Binding a charged site on a bacterial glutathione S-transferase

A surface that mixes charged, hydroxyl-bearing and nonpolar side chains poses a problem of compensation: a binder must cover the nonpolar groups while replacing the water it strips from the polar ones. The target here, a putative bacterial glutathione S-transferase, presented such a surface to a helical minibinder of 94 residues.

Target sequence: MDKFTLVIGNKAYSSWSLRPWLALRHVGASFEEEVIPLRTEGTKAAILAHNPAGKVPVLKHGALTVWDSLAICEYLAELFPAAGLWPEDPAARAVARSVSAEMHSGFLDLRRNLFMDLKQRRHDPVRRSAAADDIARVTALWSDCRARFGAGGPFLFGRFSIADCMYAPVCTRFVTWNVAMDAGARAYVEAIYALPAMRDWVAAAEAEAWVVDFDAK

Starting binder: SRREREREKLVRKIKRAKEEFGDDNLEDFARAIKLIAKGMIRALSGDDDDDDADDAAGDDVDDEAVREAYEELAEEFGDIDPKVSKLLKKLARS

Modelled complex:
Amino acid sequence: MDKFTLVIGNKAYSSWSLRPWLALRHVGASFEEEVIPLRTEGTKAAILAHNPAGKVPVLKHGALTVWDSLAICEYLAELFPAAGLWPEDPAARAVARSVSAEMHSGFLDLRRNLFMDLKQRRHDPVRRSAAADDIARVTALWSDCRARFGAGGPFLFGRFSIADCMYAPVCTRFVTWNVAMDAGARAYVEAIYALPAMRDWVAAAEAEAWVVDFDAK
Amino acid sequence: SRREREREKLVRKIKRAKEEFGDDNLEDFARAIKLIAKGMIRALSGDDDDDDADDAAGDDVDDEAVREAYEELAEEFGDIDPKVSKLLKKLARS
């Protein structure tokens, strides 16, 4: 099998990079990481050198370049069908894709106000208020997925899937920003943080020398 | 109707901010309004859904653009809540 390289942003801050990174870990693929620090004068040029679309994450597989966090996850699902990155049940799989697409294209208030930062715990009720509708939608969405399709495991569709890859960064936003969580949401966040891959990512993020303050006010 | 739906979201965000902060903590209310205005400006400047670098771009929002957003929001609130409209106009002048 050709070599995989995943080009990512700093692990403490790059929510989009975490998504396919978790998928690669789940399928058990051997891969190299190339980390590009975000918010530097050279960041854009470094990303463009790997991907003309100017975005991370980027998966390199032999001569093939795949970009976009969800597209990378879908490629891995096709390449490793035995890993079960989508639910086997067609109805569950359709909903898993729907909620993955919703996270992929939406939740702008959540993403912008409660940015990913694994190096800190933050208390900002003003930012939480600005994201309140998105927090409520995510919480309801998590509860609905687990109630309807979550039997047999602690993840959104029972077993770990691409939907969990898409929402793992949201789990970090809830922890970093001290978002109030009901028992179900807390259990889900704990299940994500208990993943061996997630623990590895968090440890690596905490060890990074870069400190970026997206909003120092 | 789609534009009306987006307007309703902005109105709801500002009403929530007033309810939570506006009577007791003007400084936090002003911060909340600034975050809402920045979100509006970012939505108008482009869709950043696929790139973490673009998630961070919002910190570069121009102060003039923010002032213009305050004026626009103040106009929206003229009939909805005149006290909020007056506060937004005050923020636009600062």

All structures, and all verdicts on whether binding rose, fell or held, were computed rather than measured. Each round made substitutions in the best binder so far, called the reference. Below, the partners of a binder residue always belong to the target.

Round 1 tested R16Y+R42K+D52N. Binder Arg16 in helix 1 paired with Asp133, Arg42 in helix 2 lay against Arg112, and Asp52 in helix 3 hydrogen-bonded to Ser14, Ser15 and Trp16. This variant was predicted to underperform the starting reference. Lys42 kept its contact, but Tyr16 only grazed Asp133, and Asn52 rested on Trp16 without hydrogen bonds. Losing both sets of polar interactions probably contributed.

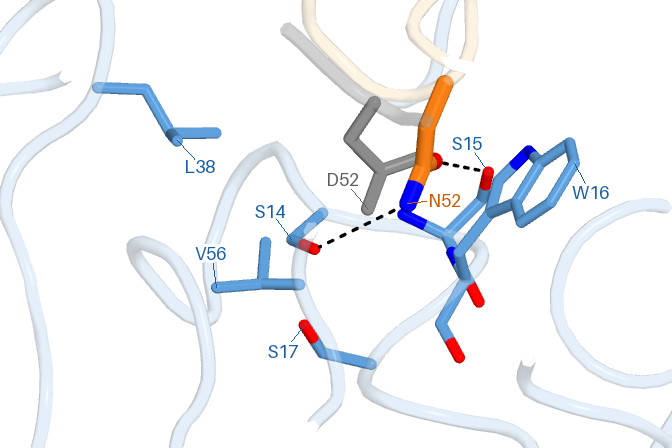
D52N near target Ser14, Ser15 and Trp16, with the old side chain gray, the new one orange and target residues blue. Each close-up shows one of several predicted models, with close polar atoms joined by dashes; the text follows the consensus of the predictions, so the two can differ.

Round 2 introduced R12M+D49L+D59P. Binder Arg12 formed a salt bridge with Asp133; in the loops, Asp49 touched Leu108 and Arg111, and Asp59 paired with Arg39. After these substitutions, the predicted affinity was lower. Met12 and Pro59 found no steady partner, and Leu49 made only glancing contact, so two salt bridges had apparently gone uncompensated.

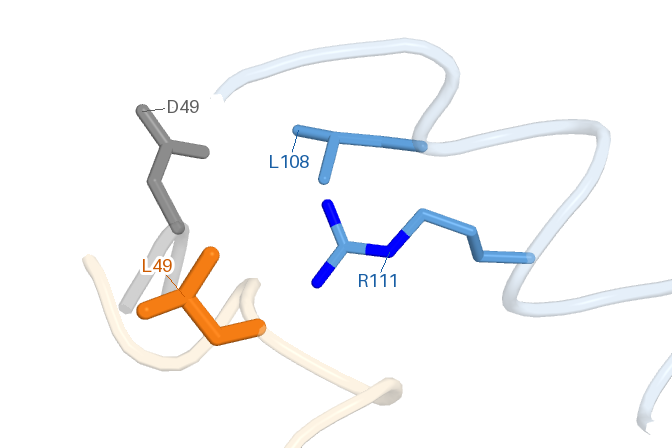
D49L near target Leu108 and Arg111, with the old binder overlaid on the new pose.

Round 3 combined A32V+D55L+A69I. Binder Ala32 in helix 2 grazed Val126, Asp55 in helix 3 bonded to Trp16 and Arg111, and Ala69 in helix 4 had no steady contact. The modelled complex seemed more tightly bound, and this design became the reference. Val32 packed against Val126 and Leu55 against Arg111 and Arg112, while Ile69 remained off the interface. The pose shifted, pairing binder Asp50 with Lys44 and binder Asp52 with Arg111 and Arg173. Added packing and rearranged salt bridges may have helped, but the round isolated no single cause.

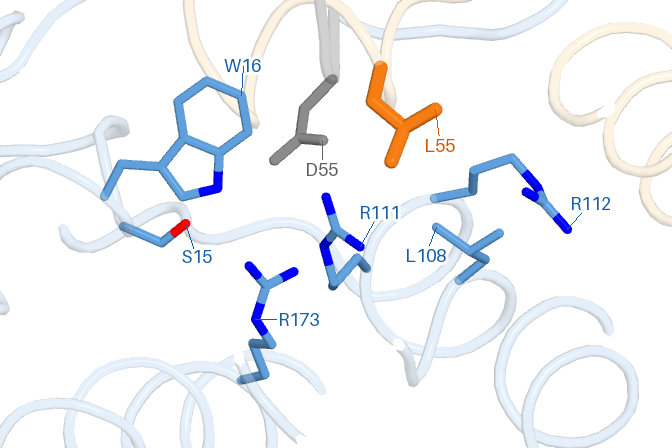
D55L among target Trp16, Leu108, Arg111 and Arg112.

Round 4 tested D50W+D51V+A53Y. In the loop before helix 3, binder Asp50 engaged Lys44, Ile47 and the backbone of Val56, while Asp51 hydrogen-bonded to Ser14 amid Trp16, Leu38 and Val56. Binder Ala53 touched Phe214. The variant fell short of the reference in predicted binding. Trp50 and Val51 scarcely reached the target, Tyr53 lay on Leu38, and Asp52 lost both salt bridges. The bulkier, uncharged segment presumably could not sit as before.

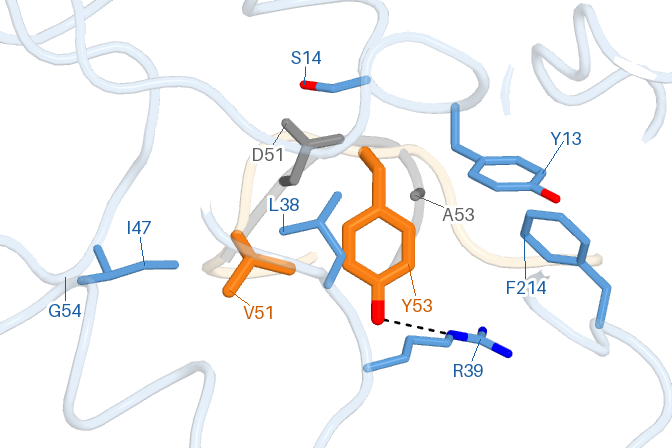
D51V and A53Y near target Ser14, Leu38, Gly54 and Phe214.

Round 5 made D28I+D52G+A56V. Binder Asp28 in helix 2 rested on Val126, Asp52 bonded to Ser15, Arg111 and Arg173, and Ala56 touched Phe115 and Phe214. Afterward, the computed affinity was far lower. All three replacements made only marginal contact in a shifted pose. Removing a carboxylate from two arginines was a likely cost, and glycine may also have loosened helix 3.

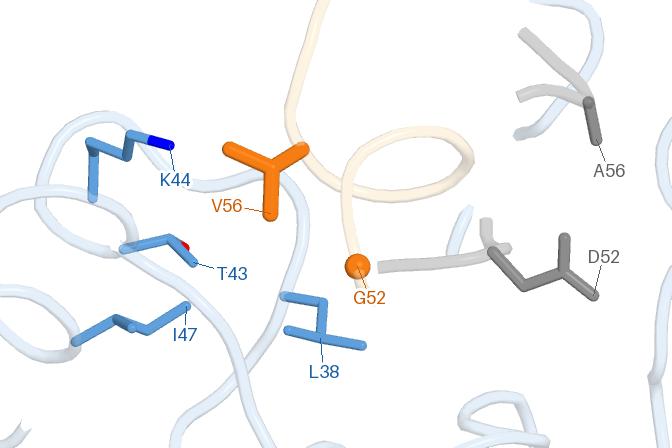
D52G and A56V with target Leu38, Lys44 and Ile47, the old binder overlaid on the new pose.

Round 6 examined G39S+L55D+A92G. Binder Gly39 in helix 2 brushed Arg112, Leu55 lay against Arg111 and Arg112, and Ala92 in helix 5 had no steady partner. The modelled complex seemed more loosely bound. Ser39 gained a hydrogen bond to Asp109, but Asp55 and Gly92 made no lasting contact, and the binder's loop released Lys44 and Ile47. That displacement may have outweighed the new bond.

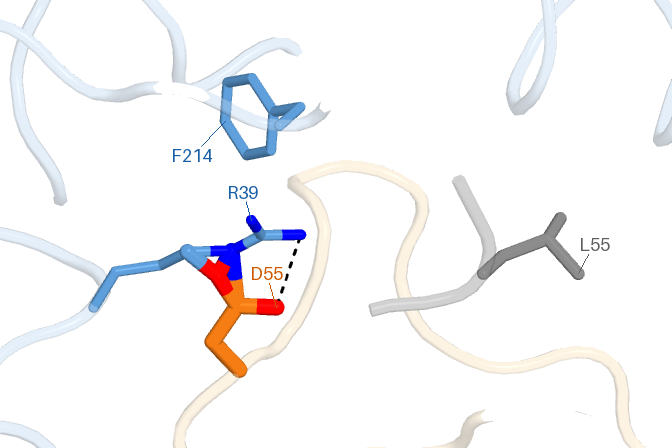
L55D with target Arg39 and Phe214, the old binder overlaid on the new pose.

Round 7 brought L35I+A53W+A57D. Binder Leu35 in helix 2 covered Val126 and Arg127, while Ala53 touched Phe214 and Ala57 touched Arg39. This binder was predicted to underperform the reference. Ile35 moved to Ala130, Trp53 moved to Leu38, and Asp57 paired with Arg39, but the loop lost its bonds to Lys44 and Ser14. As in round 4, a large ring at position 53 may have unseated it.

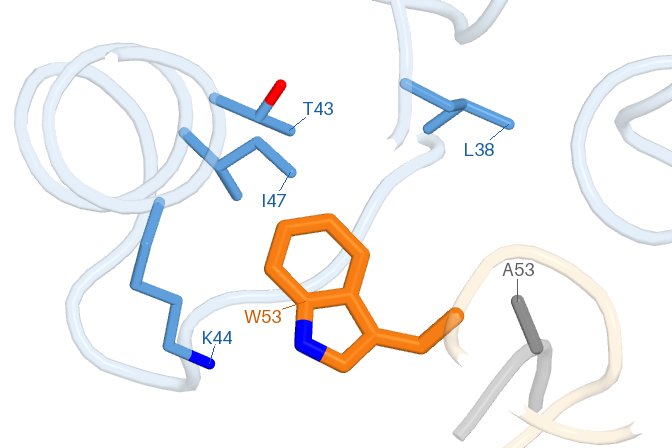
A53W with target Leu38, Lys44 and Ile47, the old binder overlaid on the new pose.

Round 8 tested V32A+I36L+D50T. Binder Val32 contacted Val126, Ile36 contacted Ala130, and Asp50 paired with Lys44. After the substitutions, the predicted affinity was about the same, and the reference was kept. Leu36 still reached Ala130, Ala32 only grazed Val126, and Thr50 had no steady partner. The salt bridge to Lys44 therefore appeared dispensable.

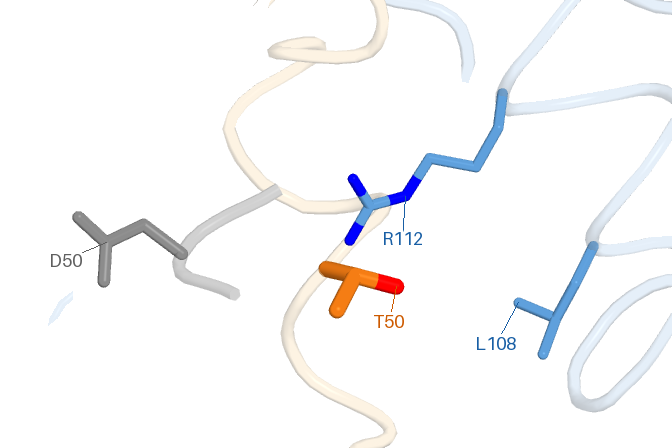
D50T with target Leu108 and Arg112, the old binder overlaid on the new pose.

Round 9, D51V+D52Y, replaced the aspartates that bonded to target Ser14, Ser15, Arg111 and Arg173. The modelled complex seemed less tightly bound. Val51 settled on Trp16 and Tyr52 on Ile47 in an altered pose. Nonpolar contact was apparently a poor exchange for carboxylates matched to hydroxyl and guanidinium groups.

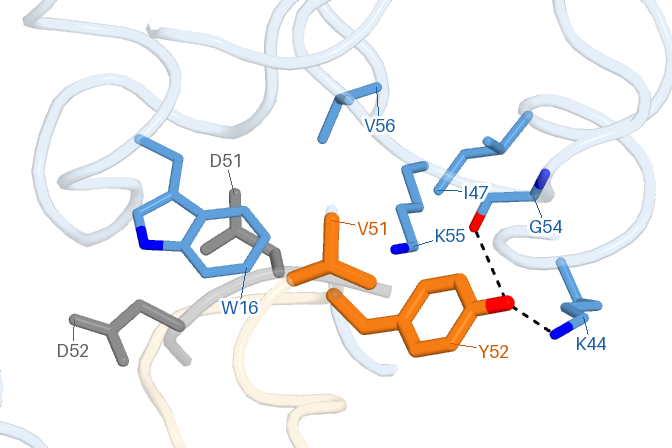
D51V and D52Y with target Trp16, Ile47 and Val56, the old binder overlaid on the new pose.

Round 10 introduced E8K+V61D. Neither binder Glu8 in helix 1 nor Val61 in a loop touched the target steadily. The variant trailed the reference in predicted binding. The new residues also lacked partners, although the pose shifted and binder positions 50 to 52 lost some packing. Direct contacts did not explain the result.

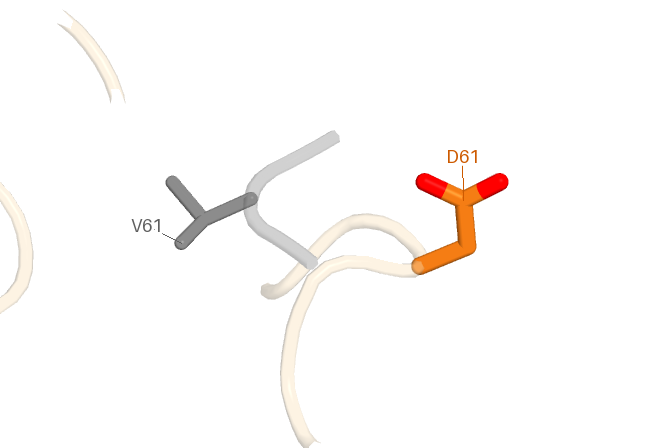
V61D, with the old binder overlaid on the new pose and no target residue close enough to draw.

Round 11 combined D52I+L55E. Binder Asp52 paired with Arg111 and Arg173, and Leu55 leaned on Arg111 and Arg112. The computed affinity was lower afterward. Ile52 relocated to Tyr13, Leu38, Arg39 and Phe214, while Glu55 found no steady partner. The new carboxylate seemingly failed to take over from the one removed.

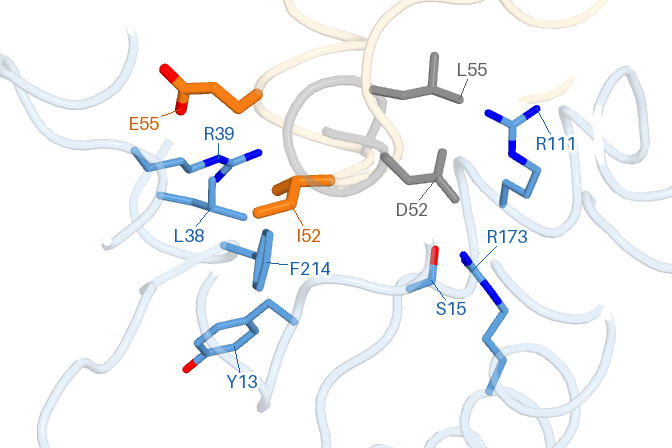
D52I and L55E with target Tyr13, Leu38, Arg111 and Arg173.

Round 12, V32A+L55D, restored two starting residues where valine had touched target Val126 and leucine had touched target Arg111 and Arg112. The modelled complex seemed about as tightly bound, and the reference stood. Ala32 made little contact, but Asp55 bonded to Ser15, Trp16, Arg111 and Arg173, unlike in round 6. Position 55 could apparently use either packing or charge, depending on the pose. Only A69I remained from round 3, suggesting that it had contributed in some way the contacts did not reveal.

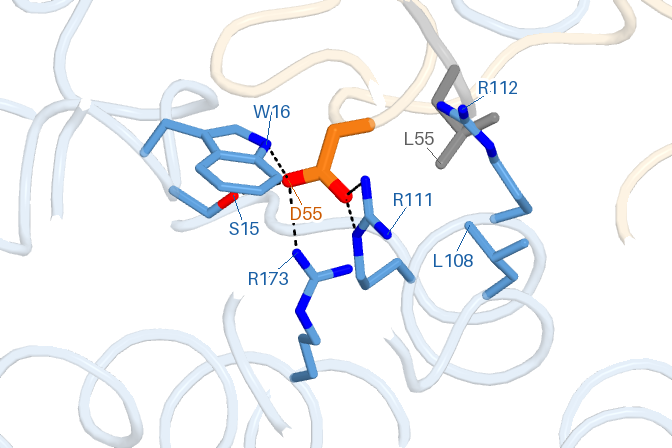
L55D among target Ser15, Trp16, Arg111 and Arg173.

Round 13 made K38D+D50V. Binder Lys38 in helix 2 hydrogen-bonded to the backbone of Lys217, and Asp50 paired with Lys44. This binder roughly matched the reference in predicted binding and was not retained. Asp38 brushed Arg112, the backbone of Val50 bonded to Arg111, and binder Asp49 gained a salt bridge with Lys55, perhaps compensating for its neighbor.

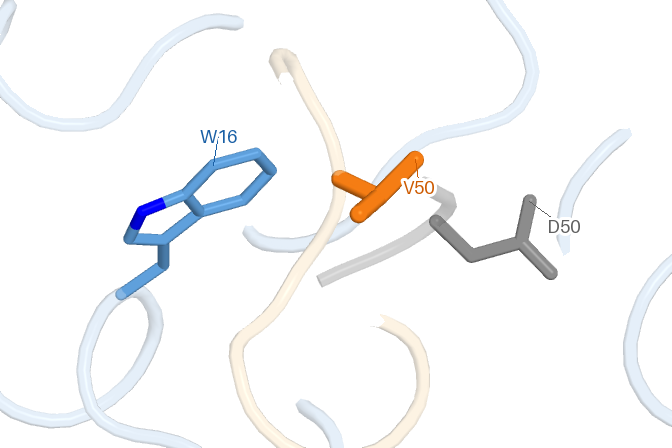
D50V near target Trp16, with the old binder overlaid on the new pose.

Round 14 tested L35Y+D50E. Binder Leu35 lay on Val126 and Arg127, and Asp50 engaged Lys44, Ile47 and Val56. After the change, the predicted affinity was lower. Tyr35 kept its partners and added a hydrogen bond to Arg127, while Glu50 touched Lys44 without a salt bridge. Since that bridge had seemed dispensable, the larger side chains may have fitted less well, but the contacts gave no clear explanation.

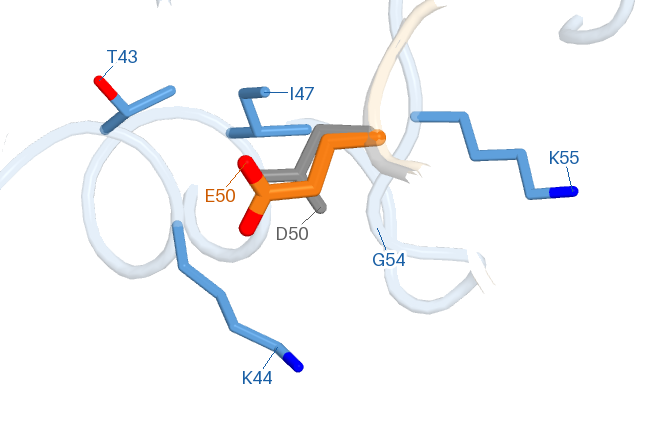
D50E near target Lys44, Ile47 and Lys55.

Round 15 examined R16S+R31M. Binder Arg16 paired with Asp133, while Arg31 in helix 2 paired with Asp124, touched Val126 and sat near the like charge of Arg127. The modelled complex seemed about as tightly bound, leaving the reference unchanged. Ser16 lost contact, Met31 stayed on Val126, and binder Arg12 took over Asp133. That exchange and reduced repulsion probably offset the losses.

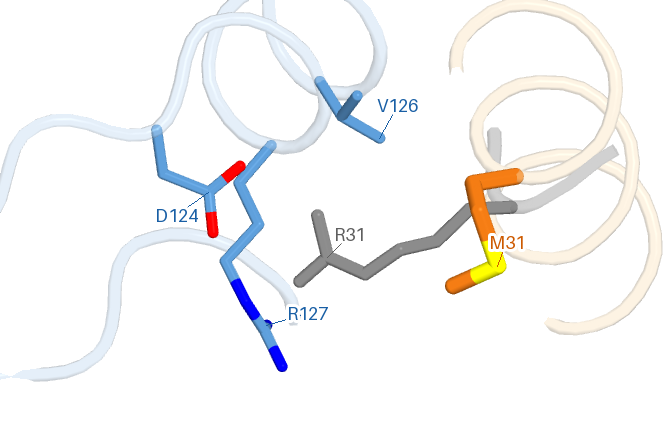
R31M beside target Asp124, Val126 and Arg127.

Round 16 brought D28W+L35Q+A53M. Binder Asp28 and Leu35 both touched Val126, and Ala53 touched Phe214. The variant was predicted to underperform the reference by a wide margin. Yet Trp28 covered Pro125 and Val126, Gln35 hydrogen-bonded to Asn113, and Met53 reached Leu38, Arg39 and Val212. Binder Phe21 lost its contact with Val126. A polar group in a nonpolar patch, or bulk at positions 28 and 53, may have cost more than the new contacts returned.

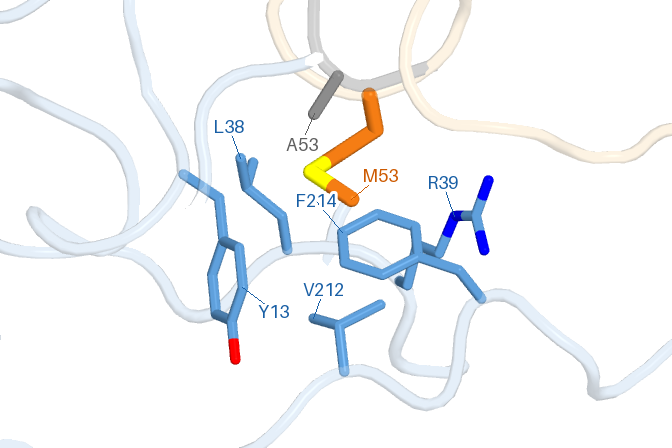
A53M among target Leu38, Arg39, Val212 and Phe214.

Round 17 combined R16G+A43K+D51L. Binder Arg16 paired with Asp133, Ala43 in helix 2 grazed Leu108, and Asp51 hydrogen-bonded to Ser14. The computed affinity was then lower. Lys43 paired with Asp109, but Gly16 made no steady contact and Leu51 only skimmed Trp16 and Arg111 as the pose moved. Losing Asp51, or placing glycine within helix 1, was a plausible cause.

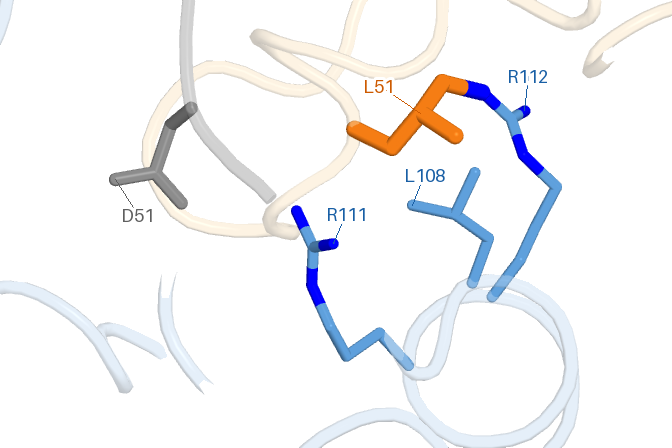
D51L with target Leu108, Arg111 and Arg112, the old binder overlaid on the new pose.

Round 18 tested K13R+R42A. Binder Lys13 in helix 1 paired with Asp109, while Arg42 had no steady partner in the reference. The modelled complex seemed more tightly bound, and both substitutions were kept. Arg13 preserved the salt bridge and added a hydrogen bond to the backbone of Ala130. Ala42 lightly touched Leu108 and Arg112, and the backbone of binder Leu55 gained a bond to Arg112. Arginine's extra donors at 13 and the removal of positive charge near target Arg112 could each have helped.

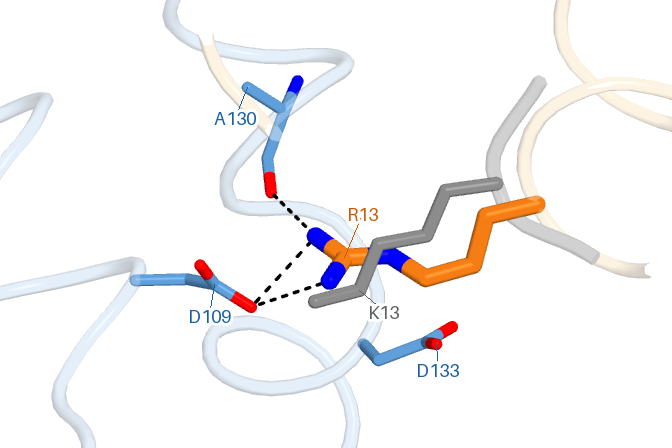
K13R beside target Asp109, Ala130 and Asp133.

The best design overall came from round 18. It carried K13R+A32V+R42A+D55L+A69I and was predicted to bind far better than the start, with a confidently modelled interface.

Final binder: SRREREREKLVRRIKRAKEEFGDDNLEDFARVIKLIAKGMIAALSGDDDDDDADLAAGDDVDDEAVREIYEELAEEFGDIDPKVSKLLKKLARS

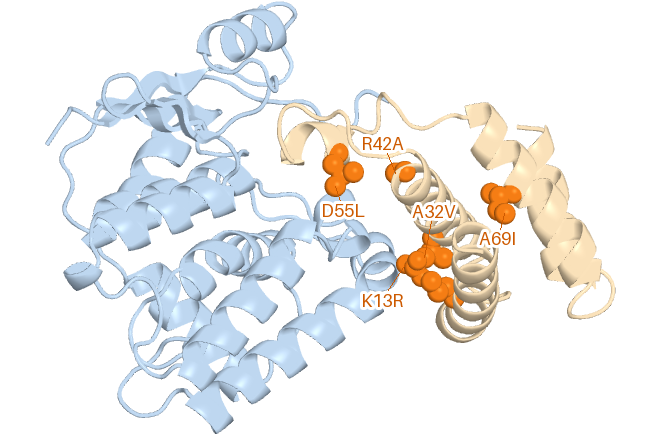
The final complex, with the target pale blue, the binder pale orange and side chains that differ from the start as orange spheres.

The predictions favored a compact, acidic segment at the start of helix 3, with binder Asp51 facing Ser14 and binder Asp52 facing Ser15, Arg111 and Arg173. Small alanines at 53 and 56 lay against target Phe214, and aspartates at 54 and 59 paired with target Arg39. Position 55 accepted leucine or, in one setting, aspartate, and position 50 tolerated threonine or valine.

On helices 1 and 2, the favored design laid nonpolar Phe21, Val32, Leu35 and Ile36 over the target patch around Val126 and Ala130, with arginine at 13 toward target Asp109 and alanine at 42. The predictions disfavored every variant that replaced binder Asp51, Asp52 or Leu35 or enlarged Ala53, and both variants with a large hydrophobe at 28 fared far worse. Because substitutions always came in groups, these preferences remained inferences, but they argued against trading matched polar contacts for bulk.